Researcher: The target is a bacterial SnoaL-like domain-containing protein.

Target sequence: MESTNIIEQYLKALEVGSYEEMMKLFTSDAIIHSPLYGEVKASKFYEDLFADTSESKITLLNIFKGEDDFTGAGHFRYDWKMADGTPVSFECVDVFKFSEDNLINKLTIIYDTAGTRPAFEKMKS

Starting binder: NKEELKKLVEELEEFKEKFAKIALKIIDILEEIGGEEADEIIDELYEIMRGMRRIIVFLKRLQ

A model of the two together, with the target as the first chain:
Amino acid sequence: MESTNIIEQYLKALEVGSYEEMMKLFTSDAIIHSPLYGEVKASKFYEDLFADTSESKITLLNIFKGEDDFTGAGHFRYDWKMADGTPVSFECVDVFKFSEDNLINKLTIIYDTAGTRPAFEKMKS
Amino acid sequence: NKEELKKLVEELEEFKEKFAKIALKIIDILEEIGGEEADEIIDELYEIMRGMRRIIVFLKRLQ
């Protein structure tokens, strides 16, 4: 399995907002750790994220391999336009844990929430 | 009428998913081929998908 290929496919699915293409990349029990959405199953997280999003633009900056074959990371800029039209932008690092079947079983999303949290809370209010 | 619009939006969402599947495969192939023309077509495919998403989001907000 090539972890860089899976990470690239993930970022493409995120940018286009295809739920079906996104879910192909995850195990059925995969968990997302998100600063805004908390700890949640991938199926629920991407359903909610895509409902909360009107546009996404992803600029890949780097991909890192972990010390074993089951860990990797992607560093990218995310230009996120929320469903109410509010734009926020941030640099993000996603840390991936892969199953033996070459699927994502855990994804930890790491970024500075200073800009996104107020915008997200306003959209949800 | 709003009932007809809701049904059309659902169909458009299904079309978007089918288009995304095809477009992402074409993008993978074009990335292997490489070159300025391939890059231009890749950009166009992403812009088409972004456009469809914007349209669907707008139409859903009308409901």

Modeller: All structures and binding effects here are computed predictions, not experimental measurements.

Researcher: The first step is A20V, in the binder's first helix, where alanine only grazes target S18. What happens?

Modeller: The modelled interaction gets weaker, so alanine stays. Valine brushes target V16, S18 and E21 without packing firmly, suggesting little room for a branched side chain.

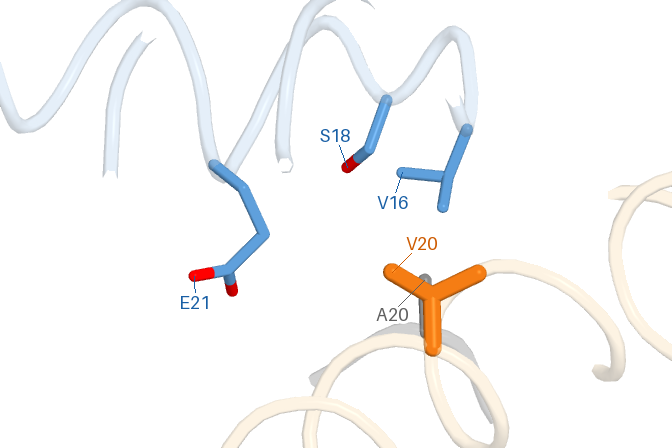
Binder A20V, with the old side chain gray, the new one orange, and target V16, S18 and E21 blue. Only one of the repeated predictions is pictured each time, with dashes for its possible hydrogen bonds; the text counts only contacts that most of the models share.

Researcher: What about G35S, at a binder loop position with no lasting target contact?

Modeller: Predicted binding is essentially unchanged. Serine does not engage the target either, and glycine is kept.

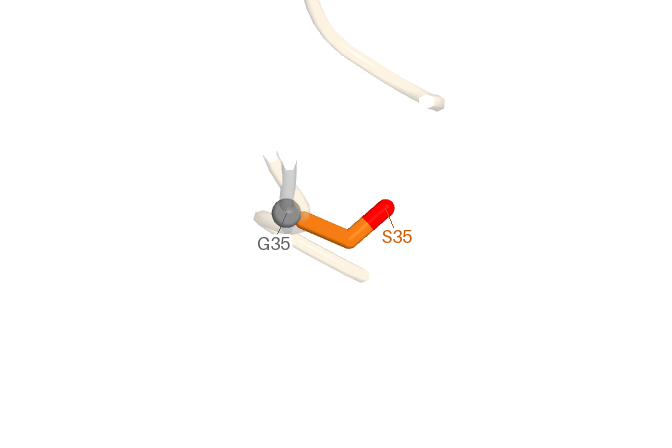
Binder G35S, with no target residue near enough to draw.

Researcher: Binder E17 hydrogen-bonds to target S18 and the Y19 backbone, and rests against S18 and the like-charged E20. How does E17L fare?

Modeller: It is far less likely to bind, by the model, and is dropped. No reliable bound arrangement emerges. Losing the hydrogen bonds probably outweighs any relief from charge repulsion.

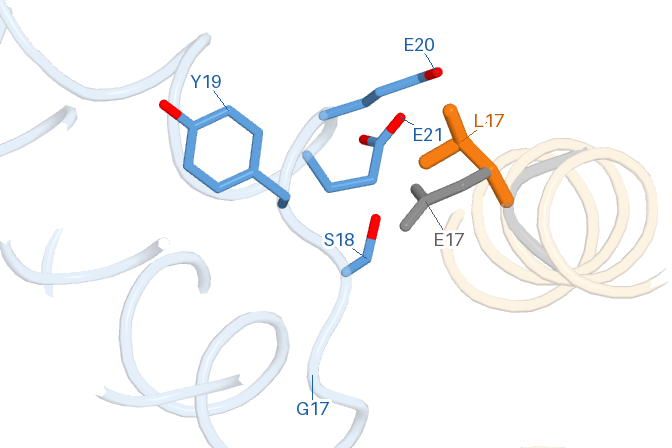
Binder E17L overlaid on the earlier design's pose, beside target S18, Y19 and E20.

Researcher: In the binder's second helix, R53 lies against target T53 and S54. What does R53K do?

Modeller: The modelled interaction holds steady, and arginine remains. Lysine still meets target S54 and hydrogen-bonds to the F50 backbone, so either long, positive side chain seems acceptable.

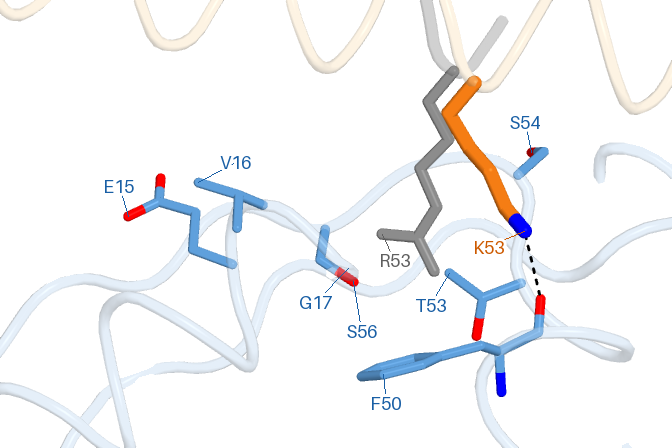
Binder R53K, with target residues including F50, T53 and S54.

Researcher: Binder E31 forms a salt bridge with target K12. And E31N?

Modeller: That gives a poorer predicted binder and is set aside. Neutral asparagine makes no stable target contact. The lost charge pair likely matters more than the contacts gained by binder R53 and R61.

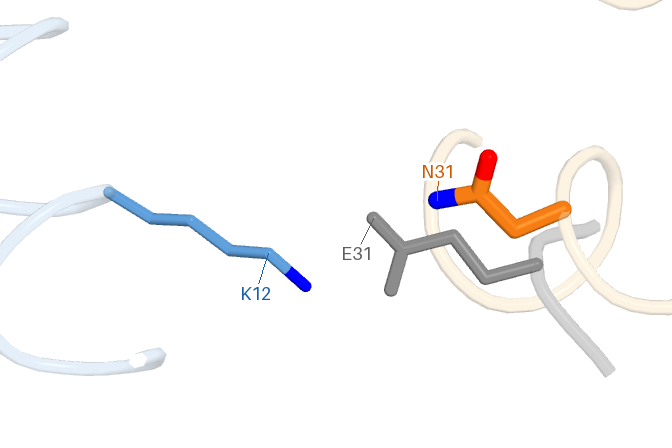
Binder E31N beside target K12.

Researcher: E17M replaces the binder glutamate that hydrogen-bonds to target S18 and Y19. What follows?

Modeller: The modelled interaction gets much weaker, so glutamate stays. The binder cannot be placed with confidence. Methionine is more flexible than leucine, but apparently no better at satisfying this loop's polar groups.

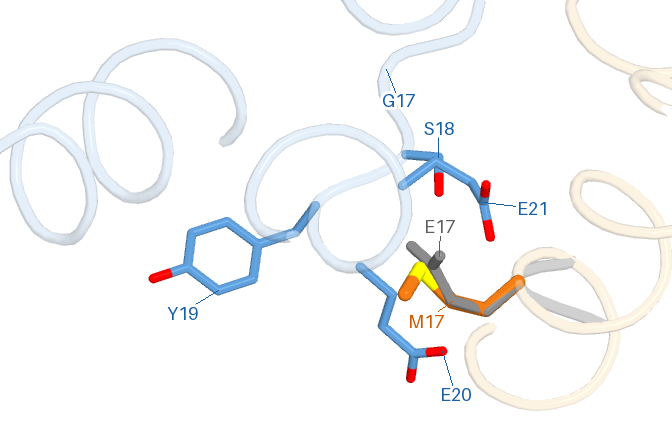
Binder E17M overlaid on the earlier design's pose, near target S18, Y19 and E20.

Researcher: Binder K16 hydrogen-bonds to the backbone of target G17. What comes of K16H?

Modeller: It is a better predicted binder and becomes the best design so far. Histidine bonds to the target V16 backbone instead. Binder R53 trades target T53 for a hydrogen bond to the F50 backbone, and binder R61 settles against target A83. A compact ring may fit here better than a long, charged chain.

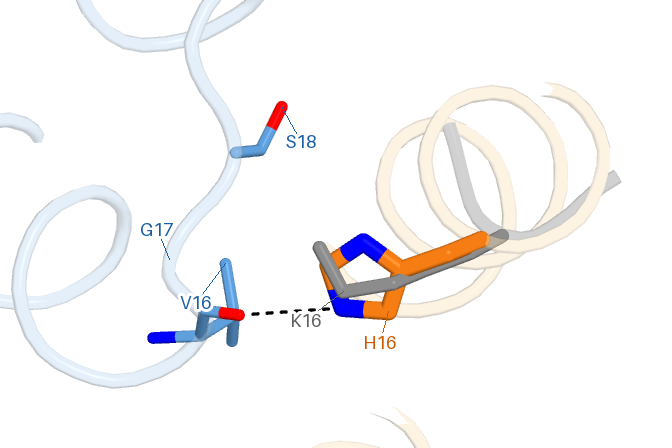
Binder K16H with target V16, G17 and S18.

Researcher: In that design, binder L24 nestles against target K12, V16 and E21. How about L24F?

Modeller: By the model, binding becomes less likely, and leucine is retained. Phenylalanine touches the same residues, but contacts shift elsewhere: binder D28 loses its salt bridge to target K12, and binder K21 leaves target E21. The bulky ring may displace its neighbours, at a cost that gains along the second helix do not repay.

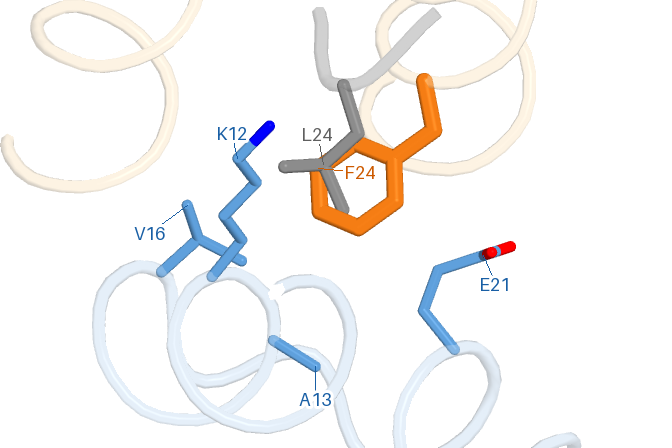
Binder L24F among target K12, A13, V16 and E21.

Researcher: Binder E17 now hydrogen-bonds to the target E20 backbone as well as S18 and Y19. What does E17G give?

Modeller: A poorer predicted binder, also discarded, though the setback is smaller than with leucine or methionine. Glycine scarcely reaches target S18. All these substitutions remove the carboxylate, but glycine may let water reach polar groups that a greasy side chain would cover.

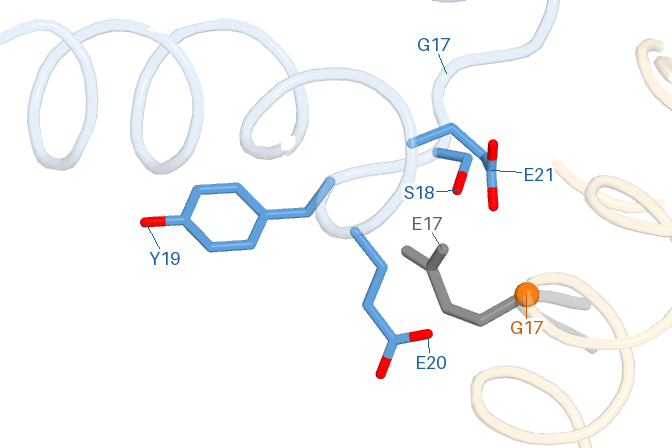
Binder E17G alongside target S18, Y19 and E20.

Researcher: Binder Y46 leans on target E15 and V16. What is the effect of Y46Q?

Modeller: The modelled interaction weakens, so tyrosine is kept. Glutamine hydrogen-bonds to target E15 but gives up V16, suggesting that the ring's packing is worth more than the new bond.

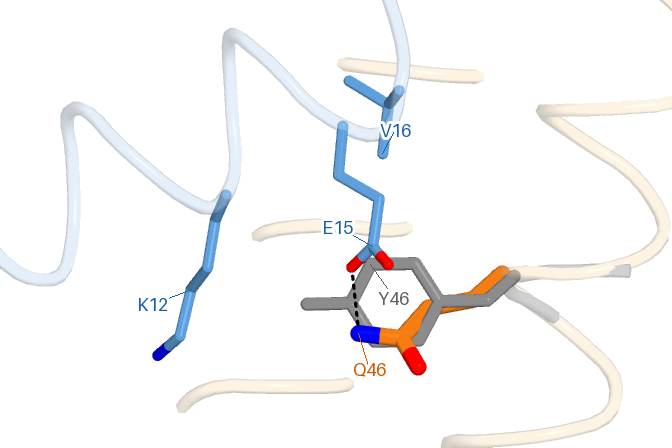
Binder Y46Q with target K12, E15 and V16.

Researcher: Binder R50 makes a salt bridge with target E15 and a hydrogen bond to the S56 backbone. And R50D?

Modeller: Binding is much less likely, by the model, and the substitution is rejected. There is no dependable bound structure. Aspartate presumably puts negative charge near target E15 and E55, turning attraction into repulsion.

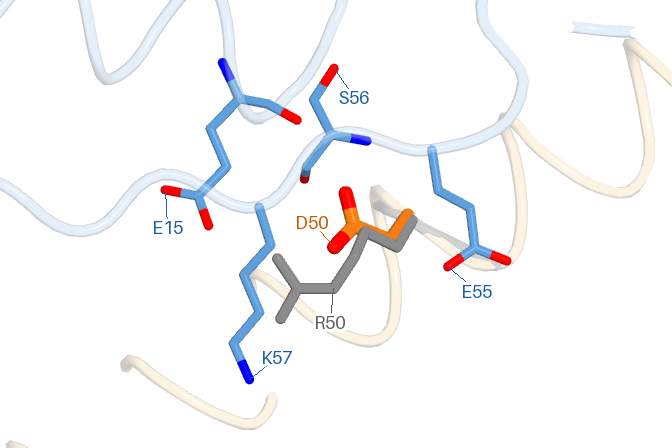
Binder R50D overlaid on the earlier design's pose, near target E15, E55, S56 and K57.

Researcher: What happens with Y46A, at the binder tyrosine covering target E15 and V16?

Modeller: It makes a far poorer predicted binder and is not kept. Alanine only skims target E15, although binder I27 gains contact with target K12. With neither tyrosine's surface nor glutamine's hydrogen bond, it probably leaves this patch unfilled.

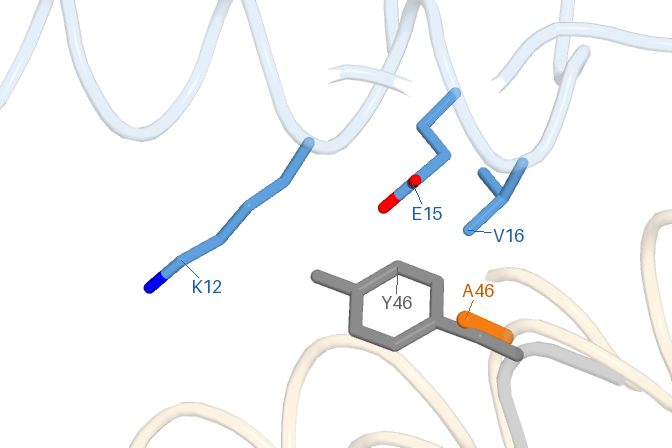
Binder Y46A facing target K12, E15 and V16.

Researcher: Binder K21 touches target E21 and sits near the like-charged K24. How does K21N compare?

Modeller: It is about as likely to bind, by the model, and lysine stays. Asparagine hydrogen-bonds to target E21. Removing the charge may ease repulsion and sacrifice attraction in similar measure.

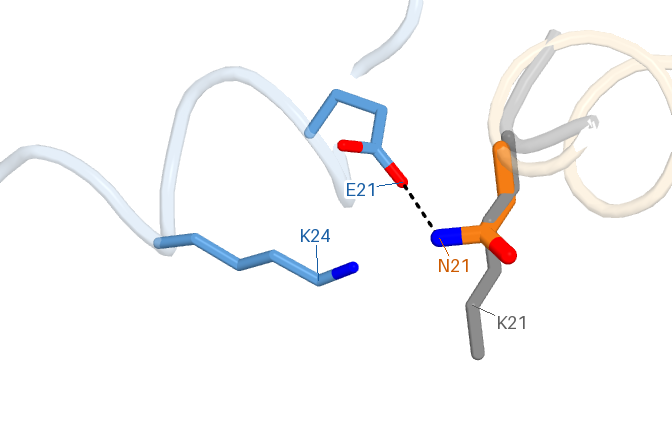
Binder K21N near target E21 and K24.

Researcher: R50K changes the binder arginine that engages target E15 and the S56 backbone. What does this step do?

Modeller: The modelled interaction gets stronger, making this the best design so far, with H16 retained. Lysine keeps the target S56 bond while packing against and forming salt bridges with E15 and E55. It seems to position its charge better between these glutamates, though nearby contacts also rearrange, with binder Y46 leaving target E15.

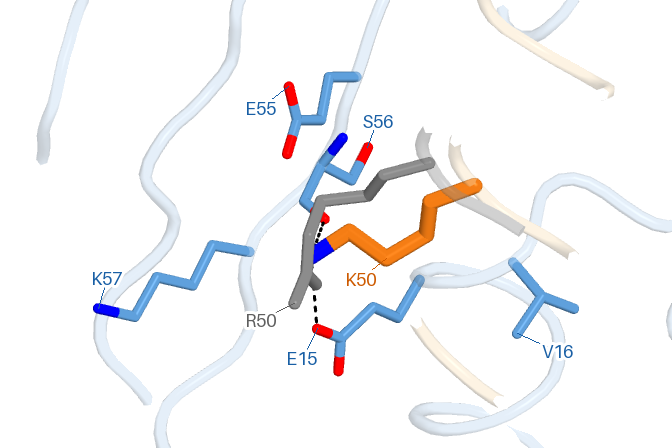
Binder R50K with target residues including E15, E55 and S56.

Researcher: Binder M49 rests on target V16. What about M49F?

Modeller: Predicted binding weakens sharply, so methionine remains. Phenylalanine still meets target V16, but neighbouring binder K50 loses its salt bridges to target E15 and E55. The rigid ring may disturb a fit that flexible methionine allows.

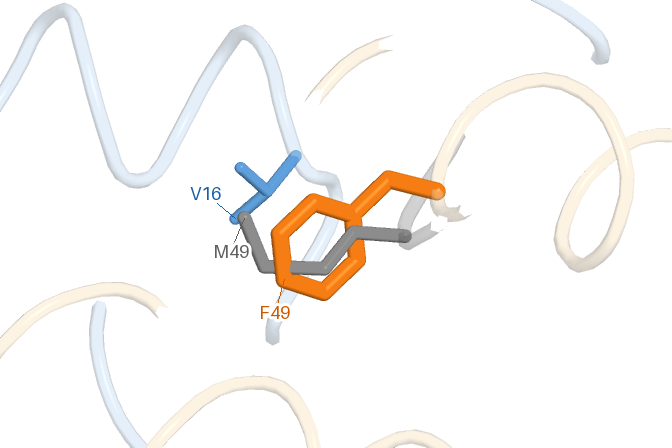
Binder M49F beside target V16.

Researcher: Binder H16 hydrogen-bonds to the target V16 backbone. How does H16F turn out?

Modeller: It is more likely to bind, by the model, and is carried forward with K50. Phenylalanine lies against target G17 and S18. Binder D28 gains a hydrogen bond to target Q9 and binder F58 meets target S54, while binder K50 lets go of target E55. Together with histidine's result, this suggests that a ring matters more here than a hydrogen bond.

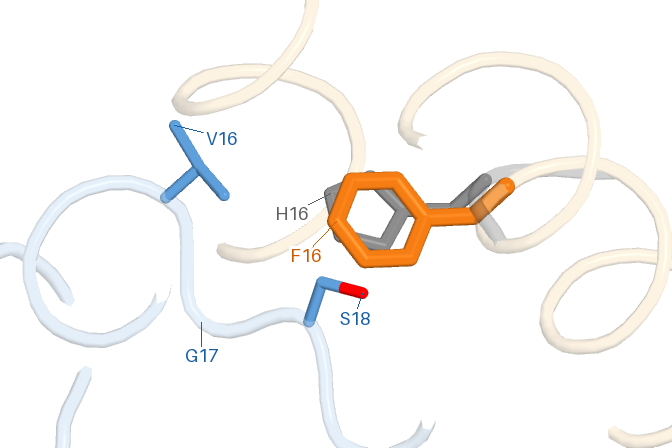
Binder H16F with target V16, G17 and S18.

Researcher: Binder L24 now contacts just target E21. What does L24M change?

Modeller: Predicted binding stays about level, and leucine is kept. Methionine reaches target K12 and A13 as well as E21, and binder K50 regains its salt bridge to target E55. The contacts do not explain why no gain follows.

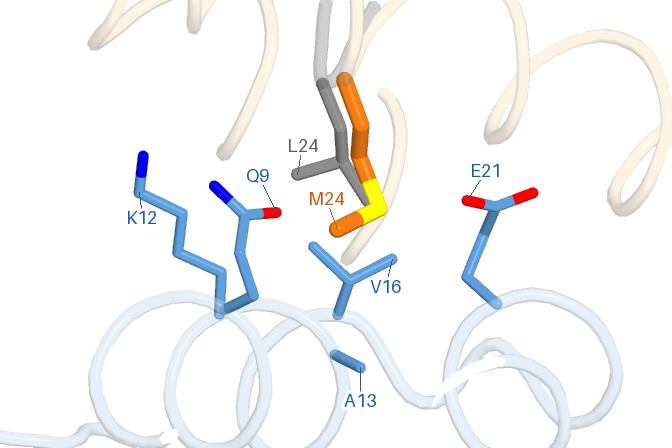
Binder L24M among target residues including K12, A13 and E21.

Researcher: Which design is best overall?

Modeller: The one with F16 and K50 in place of the starting K16 and R50. It is a far better predicted binder than the start, with a confidently modelled interface.

Final binder: NKEELKKLVEELEEFFEKFAKIALKIIDILEEIGGEEADEIIDELYEIMKGMRRIIVFLKRLQ

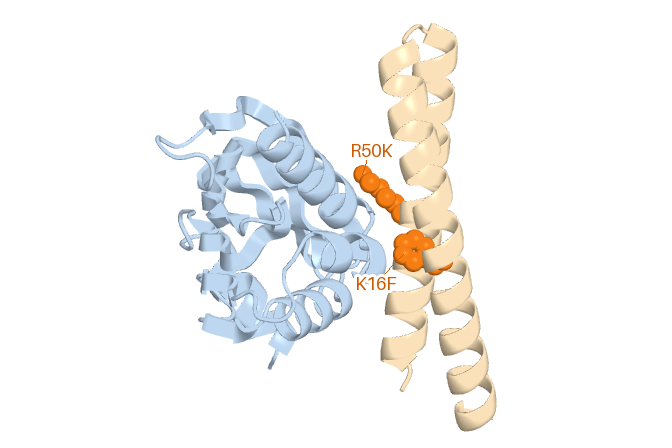
The final complex, with the target pale blue, the binder pale orange, and the changed binder side chains F16 and K50 as orange spheres.

Researcher: What does this target want from a binder?

Modeller: On the binder's first helix, the predictions favor a ring at 16, preferably phenylalanine, against target G17 and S18. They also favor glutamate at 17 to hydrogen-bond with target S18 through E20, and glutamate at 31 to pair with target K12. On the second helix, they favor tyrosine at 46 and flexible methionine at 49 over target V16, with a positive charge at 50, preferably lysine, facing target E15.

The substitutions tried at binder 21, 35 and 53 make little predicted difference, as does methionine at 24. The predictions argue against greasy side chains or glycine at binder 17, valine at 20, phenylalanine at 24 or 49, losing the charge at 31, shrinking 46, and a negative charge at 50.